The target is a DUF5655 domain-containing protein from Betaproteobacteria.

Target sequence: MVFASDQNKSSEYQALLRCFVSYADKTEIIETIAHERGYEVKPTDIGGRFTFKAVMIGTSTKINHISLYAYFQATPKDLPIHEAIYRGPFAPSQIPVLITPYNHLYAGEVERELKYHCELSKVKK

Starting nanobody, numbered sequentially along the chain: QVQLQESGGGSVQAGGSLKLSCAASGRFSSLDLMGWFRQAPGQDREFVATITSRGRTNYADSVKGRFTISRDNAKNTGYLQMNSLKPEDTAVYYCAALVYLPDDPGRDHVYWGQGTQVTVSS

The two are predicted to dock like this:
Amino acid sequence: MVFASDQNKSSEYQALLRCFVSYADKTEIIETIAHERGYEVKPTDIGGRFTFKAVMIGTSTKINHISLYAYFQATPKDLPIHEAIYRGPFAPSQIPVLITPYNHLYAGEVERELKYHCELSKVKK
Amino acid sequence: QVQLQESGGGSVQAGGSLKLSCAASGRFSSLDLMGWFRQAPGQDREFVATITSRGRTNYADSVKGRFTISRDNAKNTGYLQMNSLKPEDTAVYYCAALVYLPDDPGRDHVYWGQGTQVTVSS
Repeated sequence: MVFASDQNKSSEYQALLRCFVSYADKTEIIETIAHERGYEVKPTDIGGRFTFKAVMIGTSTKINHISLYAYFQATPKDLPIHEAIYRGPFAPSQIPVLITPYNHLYAGEVERELKYHCELSKVKK
Repeated sequence: QVQLQESGGGSVQAGGSLKLSCAASGRFSSLDLMGWFRQAPGQDREFVATITSRGRTNYADSVKGRFTISRDNAKNTGYLQMNSLKPEDTAVYYCAALVYLPDDPGRDHVYWGQGTQVTVSS
């Protein structure tokens, strides 16, 4: 008999990246699953001041890399202020695991603060 | 209108160093975030580093420990010290700045320089 964790019924589970992105005491939860090619992820508006994008490249069972992007909203085009790339090794489990530090990013004349961290887990489809 | 002028680019062998400068001039009430970005042929422009007017910095993982961003607020000039250069650092480097224009409240405006070439040979 094989333990369920060893086989980890791949047809029932997939990797989930969950990012907690905070601005002005409000937290947006941004979730993504693995994509074999990553251009289809649209940045999420954060309080009208920032945008945030999380990209996970791979399959439901094998993650190649995770890329995290933050932008400050500006005219004529939003300005990238942060990029983080994680190449593994990855071992997602049903217990979420922090894969980033607790980041503090600043932009704008009054030094507006974007905070974020992301967790990696394995969830039922 | 705001103008950003980069300087300090050039060719260097791997392991070498270069220091880029970005001087801001023109009409603005304050100069906030300054940043450096780079673009290799056939690729999107990549974030390298930013620095706020109070000196808070953020770096791309690929340059941490090798590149240092700084600024001189009195001169409205930003700098990027690039050490331990690798062929992968070859790109056109662009300066960007966020400026506050008092007649457009609630929005910062981004301005870009024209770019300076950095070439790192093995």

All structures and binding outcomes here are computational predictions, and none has been measured.

The first design makes R54N+N58L in CDR2 of the starting nanobody, which serves as the template until a design surpasses it. The pair is predicted to weaken binding greatly. In the template, R54 rests against target E111, while N58 hydrogen-bonds to target H82 and the backbone of I81. The variant has no reliable bound structure. Leucine cannot form those side-chain bonds, but either substitution could be responsible.

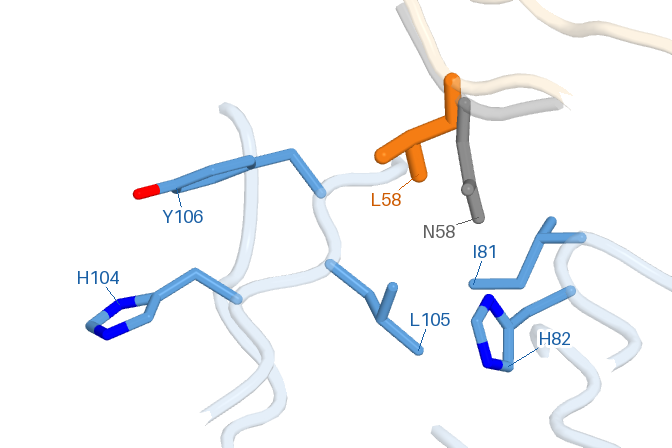
N58L is shown with the old side chain in gray, the new one in orange, and target residues including I81, H82 and Y106 in blue. Only one of the repeated predictions is pictured each time, with dashes for its possible hydrogen bonds; some don't hold up in repeat predictions, and the text doesn't count them.

R107K+H109D, in CDR3, renders the binder far less potent at binding the target in the prediction. Binder H109 lies against target T75, which R107 only grazes. The variant cannot be placed with confidence. Lysine conserves the charge at 107, so the new carboxylate at 109 is the likelier cause.

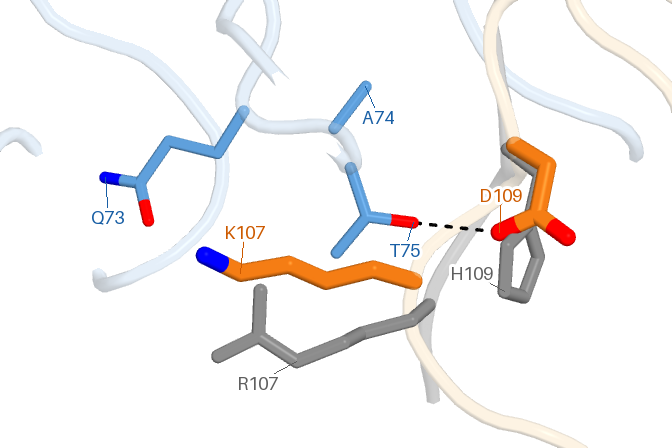
R107K+H109D is shown beside target Q73, A74 and T75.

The R56G+N58F variant is expected to bind much less strongly. Binder R56 lies along target Y106 and E111, hydrogen-bonding to the first and forming a salt bridge with the second. Glycine removes that side chain, while phenylalanine puts a bulky nonpolar ring at 58. Either change might explain why no dependable complex emerges.

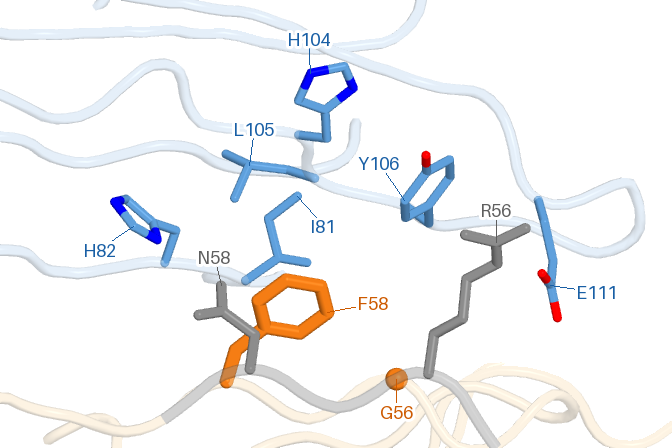
R56G+N58F is shown with target I81, H82, Y106 and E111.

With A96M+L98Y in CDR3, the modelled target is engaged far worse than by the template. Binder L98 sits against the hydrophobic target residues F72 and L79, and A96 just reaches L79. Both replacements are larger, which suggests crowding, although the variant has no trustworthy pose to confirm it.

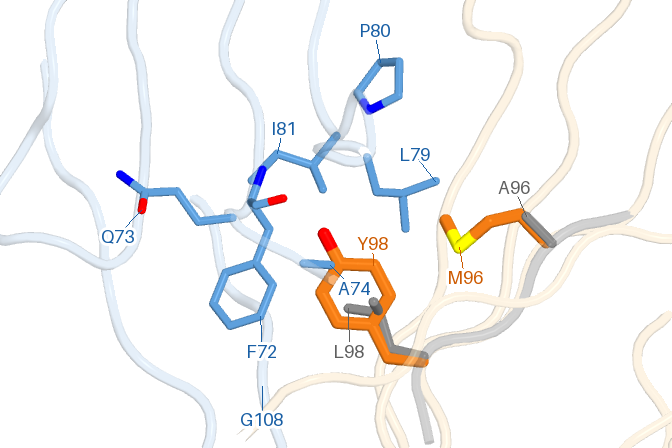
A96M+L98Y is laid onto the template's pose near target F72, L79 and I81.

The R54G+R56Y variant is predicted to bind the target better. Binder G54 trades arginine's contact with target E111 for a backbone hydrogen bond to it. Y56 still lies against target Y106 and E111, without arginine's hydrogen bond or salt bridge. Elsewhere, binder N58 gains a hydrogen bond to the target backbone at Y106, and D32 loses one at G108. Glycine's flexibility may help CDR2 present its backbone to the carboxylate. This design becomes the template.

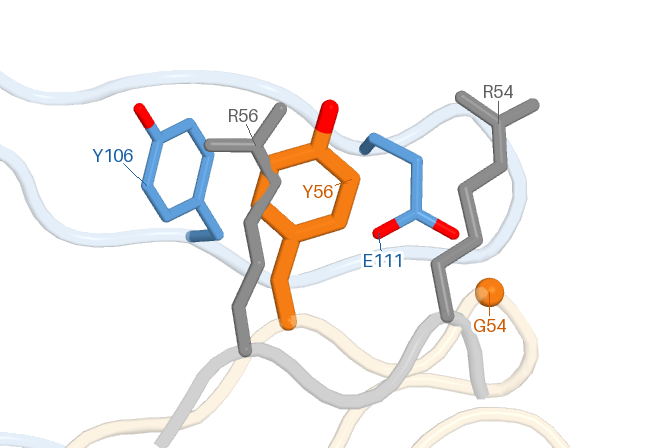
R54G+R56Y is shown against target Y106 and E111.

The G54R+H109D variant shows much poorer predicted binding. It replaces the glycine whose backbone bonds to target E111 and the histidine beside target T75, and no convincing pose results. Arginine at 54 is compatible with the starting complex, whereas H109D has now accompanied two large losses, so suspicion falls mainly on the aspartate.

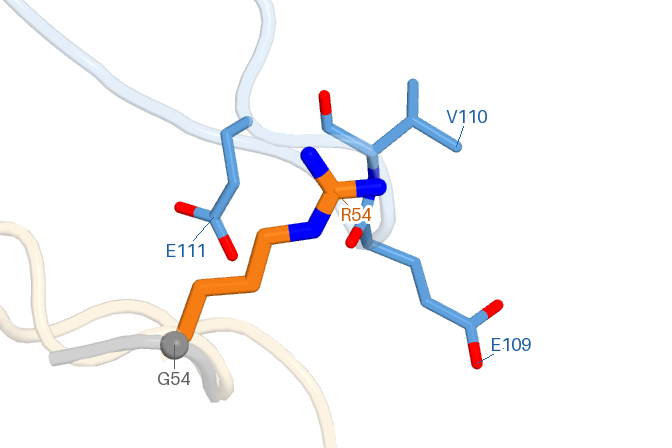
G54R is overlaid on the template's pose beside target E109, V110 and E111.

Y56F+D108I has essentially no effect on computed binding. Binder F56 keeps tyrosine's contacts with target Y106 and E111, suggesting that the hydroxyl is dispensable. In CDR3, I108 retains the contact with target A74 and the backbone-to-backbone hydrogen bond with T75, and also reaches F72. Binder N58 now touches target L105. These additions bring no clear gain, and the template stays.

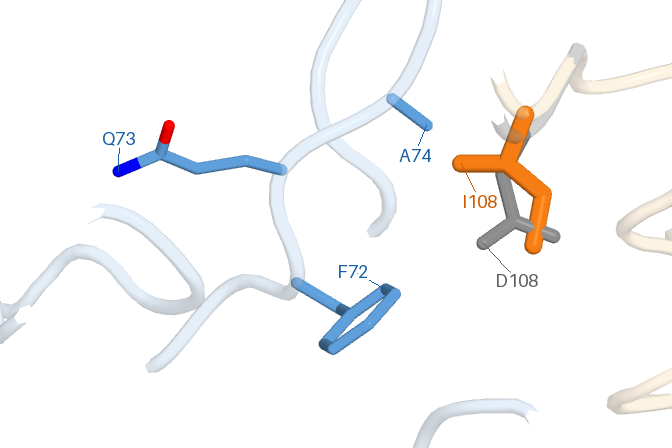
D108I is shown with target F72, Q73 and A74.

Y56D+Y100D is predicted to render the binder far less potent at binding the target. Binder Y56 lies against target Y106 and E111, and Y100 in CDR3 against target E109. Each substitution swaps a broad ring for a short acid next to a glutamate. Charge repulsion and lost packing plausibly explain the lack of a settled complex.

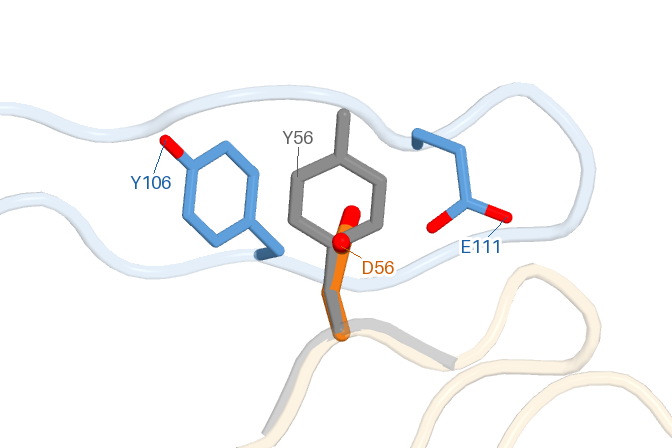
Y56D is laid onto the template's pose beside target Y106 and E111.

The L33N+Y100F variant is expected to bind much less strongly. L33 in CDR1 makes a nonpolar contact with target A107, and binder Y100 meets target E109. The variant's placement is uncertain. Asparagine may be too polar for the first site, though losing the tyrosine hydroxyl near a carboxylate could also matter.

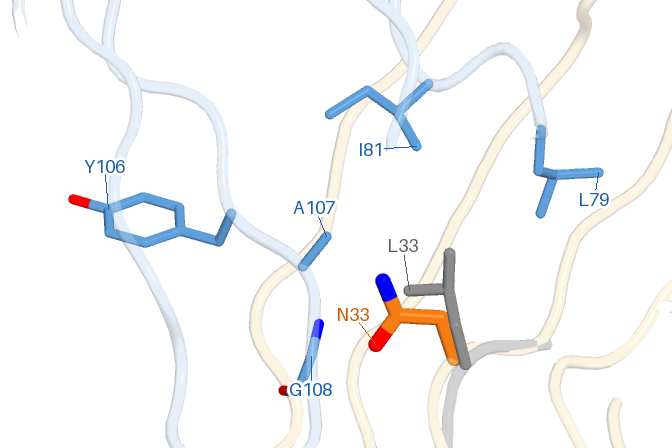
L33N is overlaid on the template's pose near target Y106, A107 and G108.

With D108Q+V110F in place, predicted engagement is far worse than with the template. Binder D108 touches target A74, binder V110 touches target L79, and both pair their backbones with target T75. No reliable pose remains. A large ring at 110 might push those backbones apart, but the effect of the glutamine cannot be separated out.

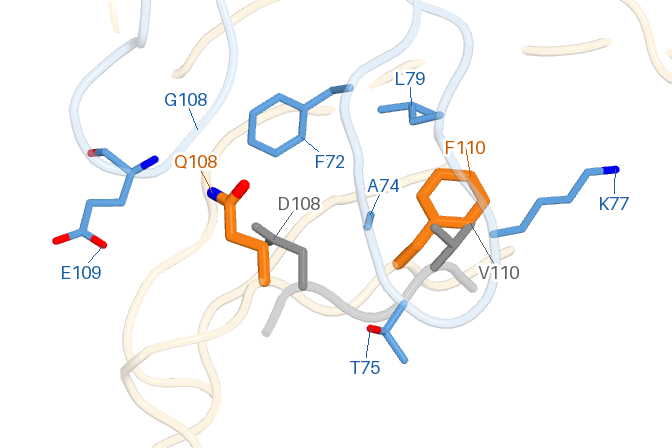
D108Q+V110F is shown with target F72, A74, T75 and L79.

The L98V+D108N variant binds the target better in the model. The smaller V98 only brushes target F72 and L79, where leucine makes fuller contact. Binder N108 stays against target A74 and hydrogen-bonds to the backbone of Q73, while its backbone bond to T75 is no longer seen. Binder N58 also gains contact with target L105. Unlike aspartate, asparagine has a side chain that can donate a hydrogen bond, which may suit this target loop. Both substitutions pass into the template.

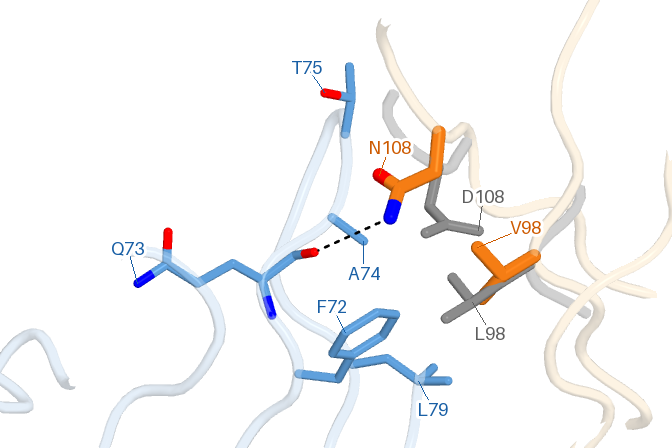
L98V+D108N is shown with target F72, Q73, A74, T75 and L79.

The L33V+N58I variant shows much poorer computed binding. In the template, L33 meets target A107, while N58 touches target L105 and bonds to the backbone of Y106. The variant yields no credible complex. Valine may be too short at 33, and isoleucine is the third bulky hydrophobic residue at 58 to accompany a large loss.

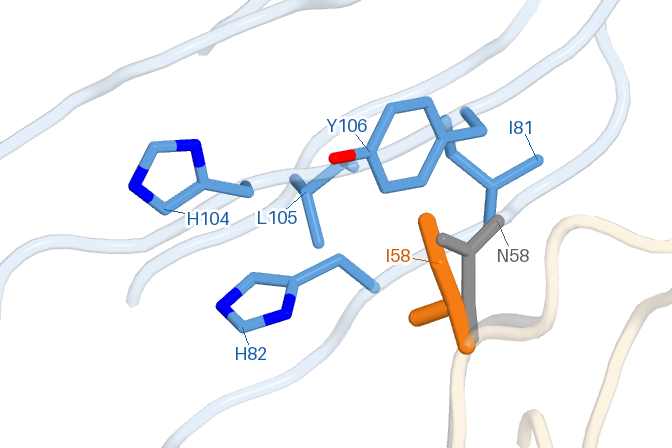
N58I is laid onto the template's pose near target H82, L105 and Y106.

D32N+N58G has no appreciable effect on predicted binding. N32 in CDR1 stays against target G108 and E109 but loses aspartate's hydrogen bond to the E109 backbone, and G58 makes no persistent contact. Binder Y100 gains a hydrogen bond to target E109, while N108 loses its bond to target Q73. The contacts of N58 thus seem dispensable here, so the earlier losses may owe more to added bulk or to the accompanying substitutions. The template is kept.

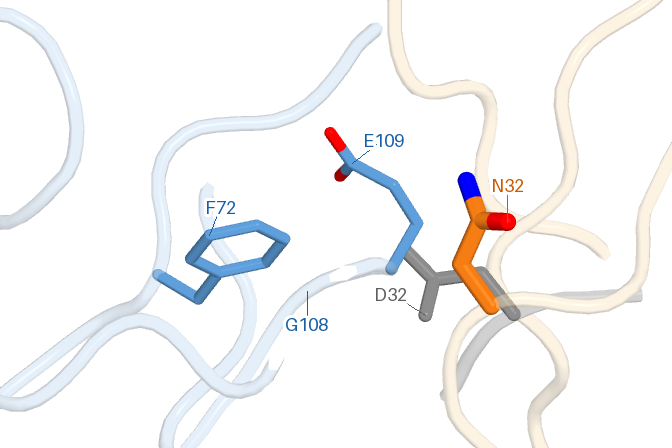
D32N is shown with target F72, G108 and E109.

Y56V+H109Y renders the modelled binder far less potent at binding the target. Binder Y56 spans target Y106 and E111, whereas H109 only skims target T75 in this template. Valine probably lacks the reach of tyrosine, and a larger ring at 109 may fit poorly. Without a dependable pose, the cause stays open.

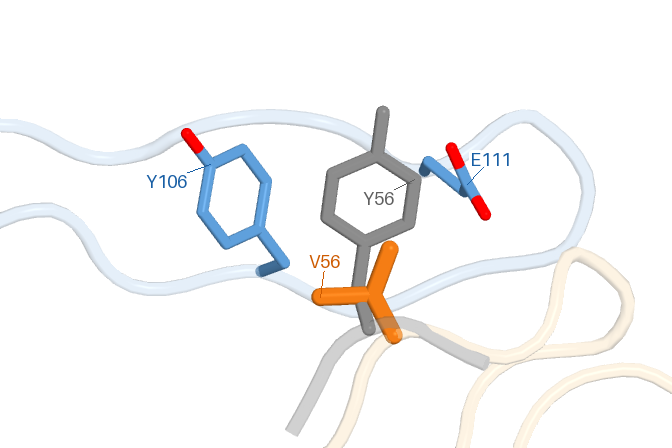
Y56V is shown beside target Y106 and E111.

The Y56R+Y100K variant is expected to bind more strongly. Binder R56 preserves the contacts with target Y106 and E111 and restores the salt bridge to E111. K100 turns tyrosine's packing against target E109 into another salt bridge, and framework F47 gains contact with target E83. Pairing both glutamates with long cationic side chains is the likely benefit, though neither substitution is tested alone. This design becomes the template.

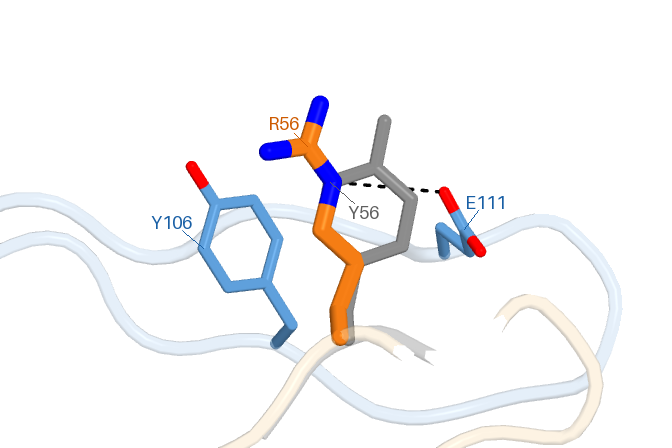
Y56R is shown beside target Y106 and E111.

With L33D+S53D in place, the target is predicted to be engaged far worse than by the template. Binder L33 rests on target A107, and S53 in CDR2 lightly touches target E109. The variant finds no reliable placement, plausibly because one carboxylate replaces a nonpolar contact and the other approaches a like charge.

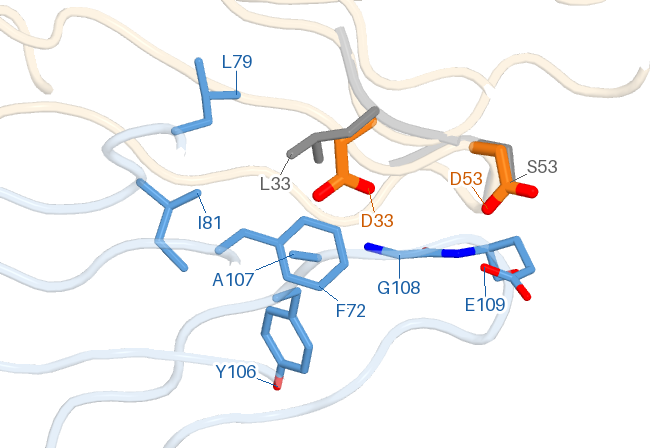
L33D+S53D is overlaid on the template's pose near target A107, G108 and E109.

The A96V+N108I variant binds the target far worse in the prediction. Binder A96 grazes target L79, while N108 touches target F72 and A74 and bonds to the backbones of Q73 and T75. No convincing complex results. Isoleucine at 108 is tolerated in an earlier design, so added bulk at 96 is suspect, although the asparagine may matter more in this template.

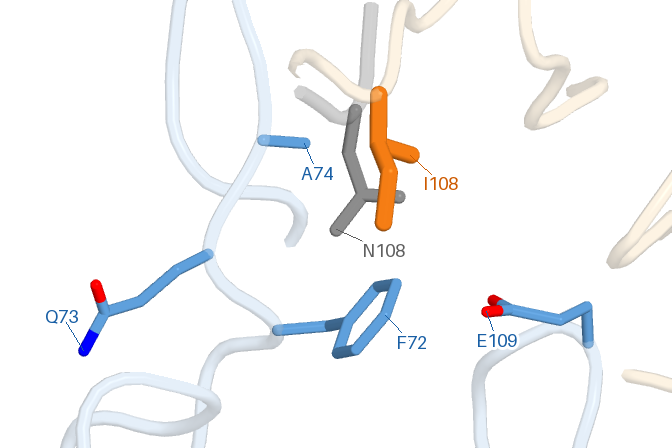
N108I is shown with target F72, Q73 and A74.

The best design overall carries R54G+L98V+Y100K+D108N, with position 56 returned to its original arginine. It is predicted to bind far better than the starting nanobody, and its interface is modelled with confidence.

Final sequence: QVQLQESGGGSVQAGGSLKLSCAASGRFSSLDLMGWFRQAPGQDREFVATITSGGRTNYADSVKGRFTISRDNAKNTGYLQMNSLKPEDTAVYYCAAVVKLPDDPGRNHVYWGQGTQVTVSS

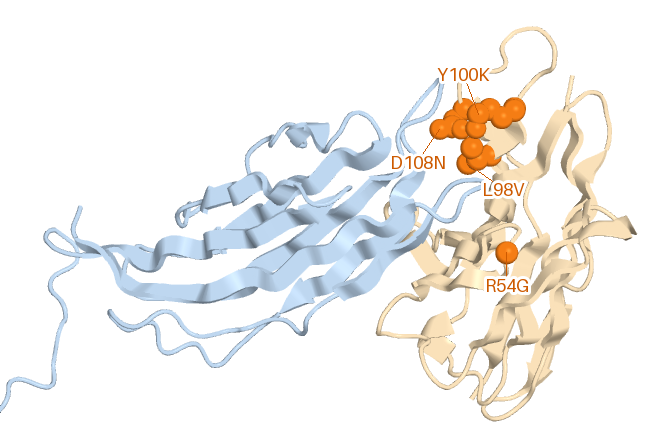
The final complex is shown with the target in pale blue, the binder in pale orange and the side chains that differ from the start as orange spheres.

The predictions favor a binder that complements the target's acidic loop. Lysine at binder position 100 pairs with target E109, while R56, T52 and the backbone of G54 converge on target E111. Position 56 also covers target Y106 and accepts an aromatic ring in place of arginine. In CDR3, the favored combination is valine at 98 against target F72 and asparagine at 108 bonding to the target's Q73 backbone, with the backbones of binder 108 and 110 paired to target T75. Hydrophobic contacts complete the interface: binder L33 on target A107, binder F37, V110 and W112 around target L79, and binder F47 along target P80 to E83.

Because every design changes two residues, the cautions are inferences. The predictions disfavor new acidic residues at binder positions 33, 53, 56, 100 and 109, short side chains at 56, and replacement of L33 or H109. They also disfavor bulky hydrophobic residues at 58, enlargement of A96, and aromatic rings at 98 or 110.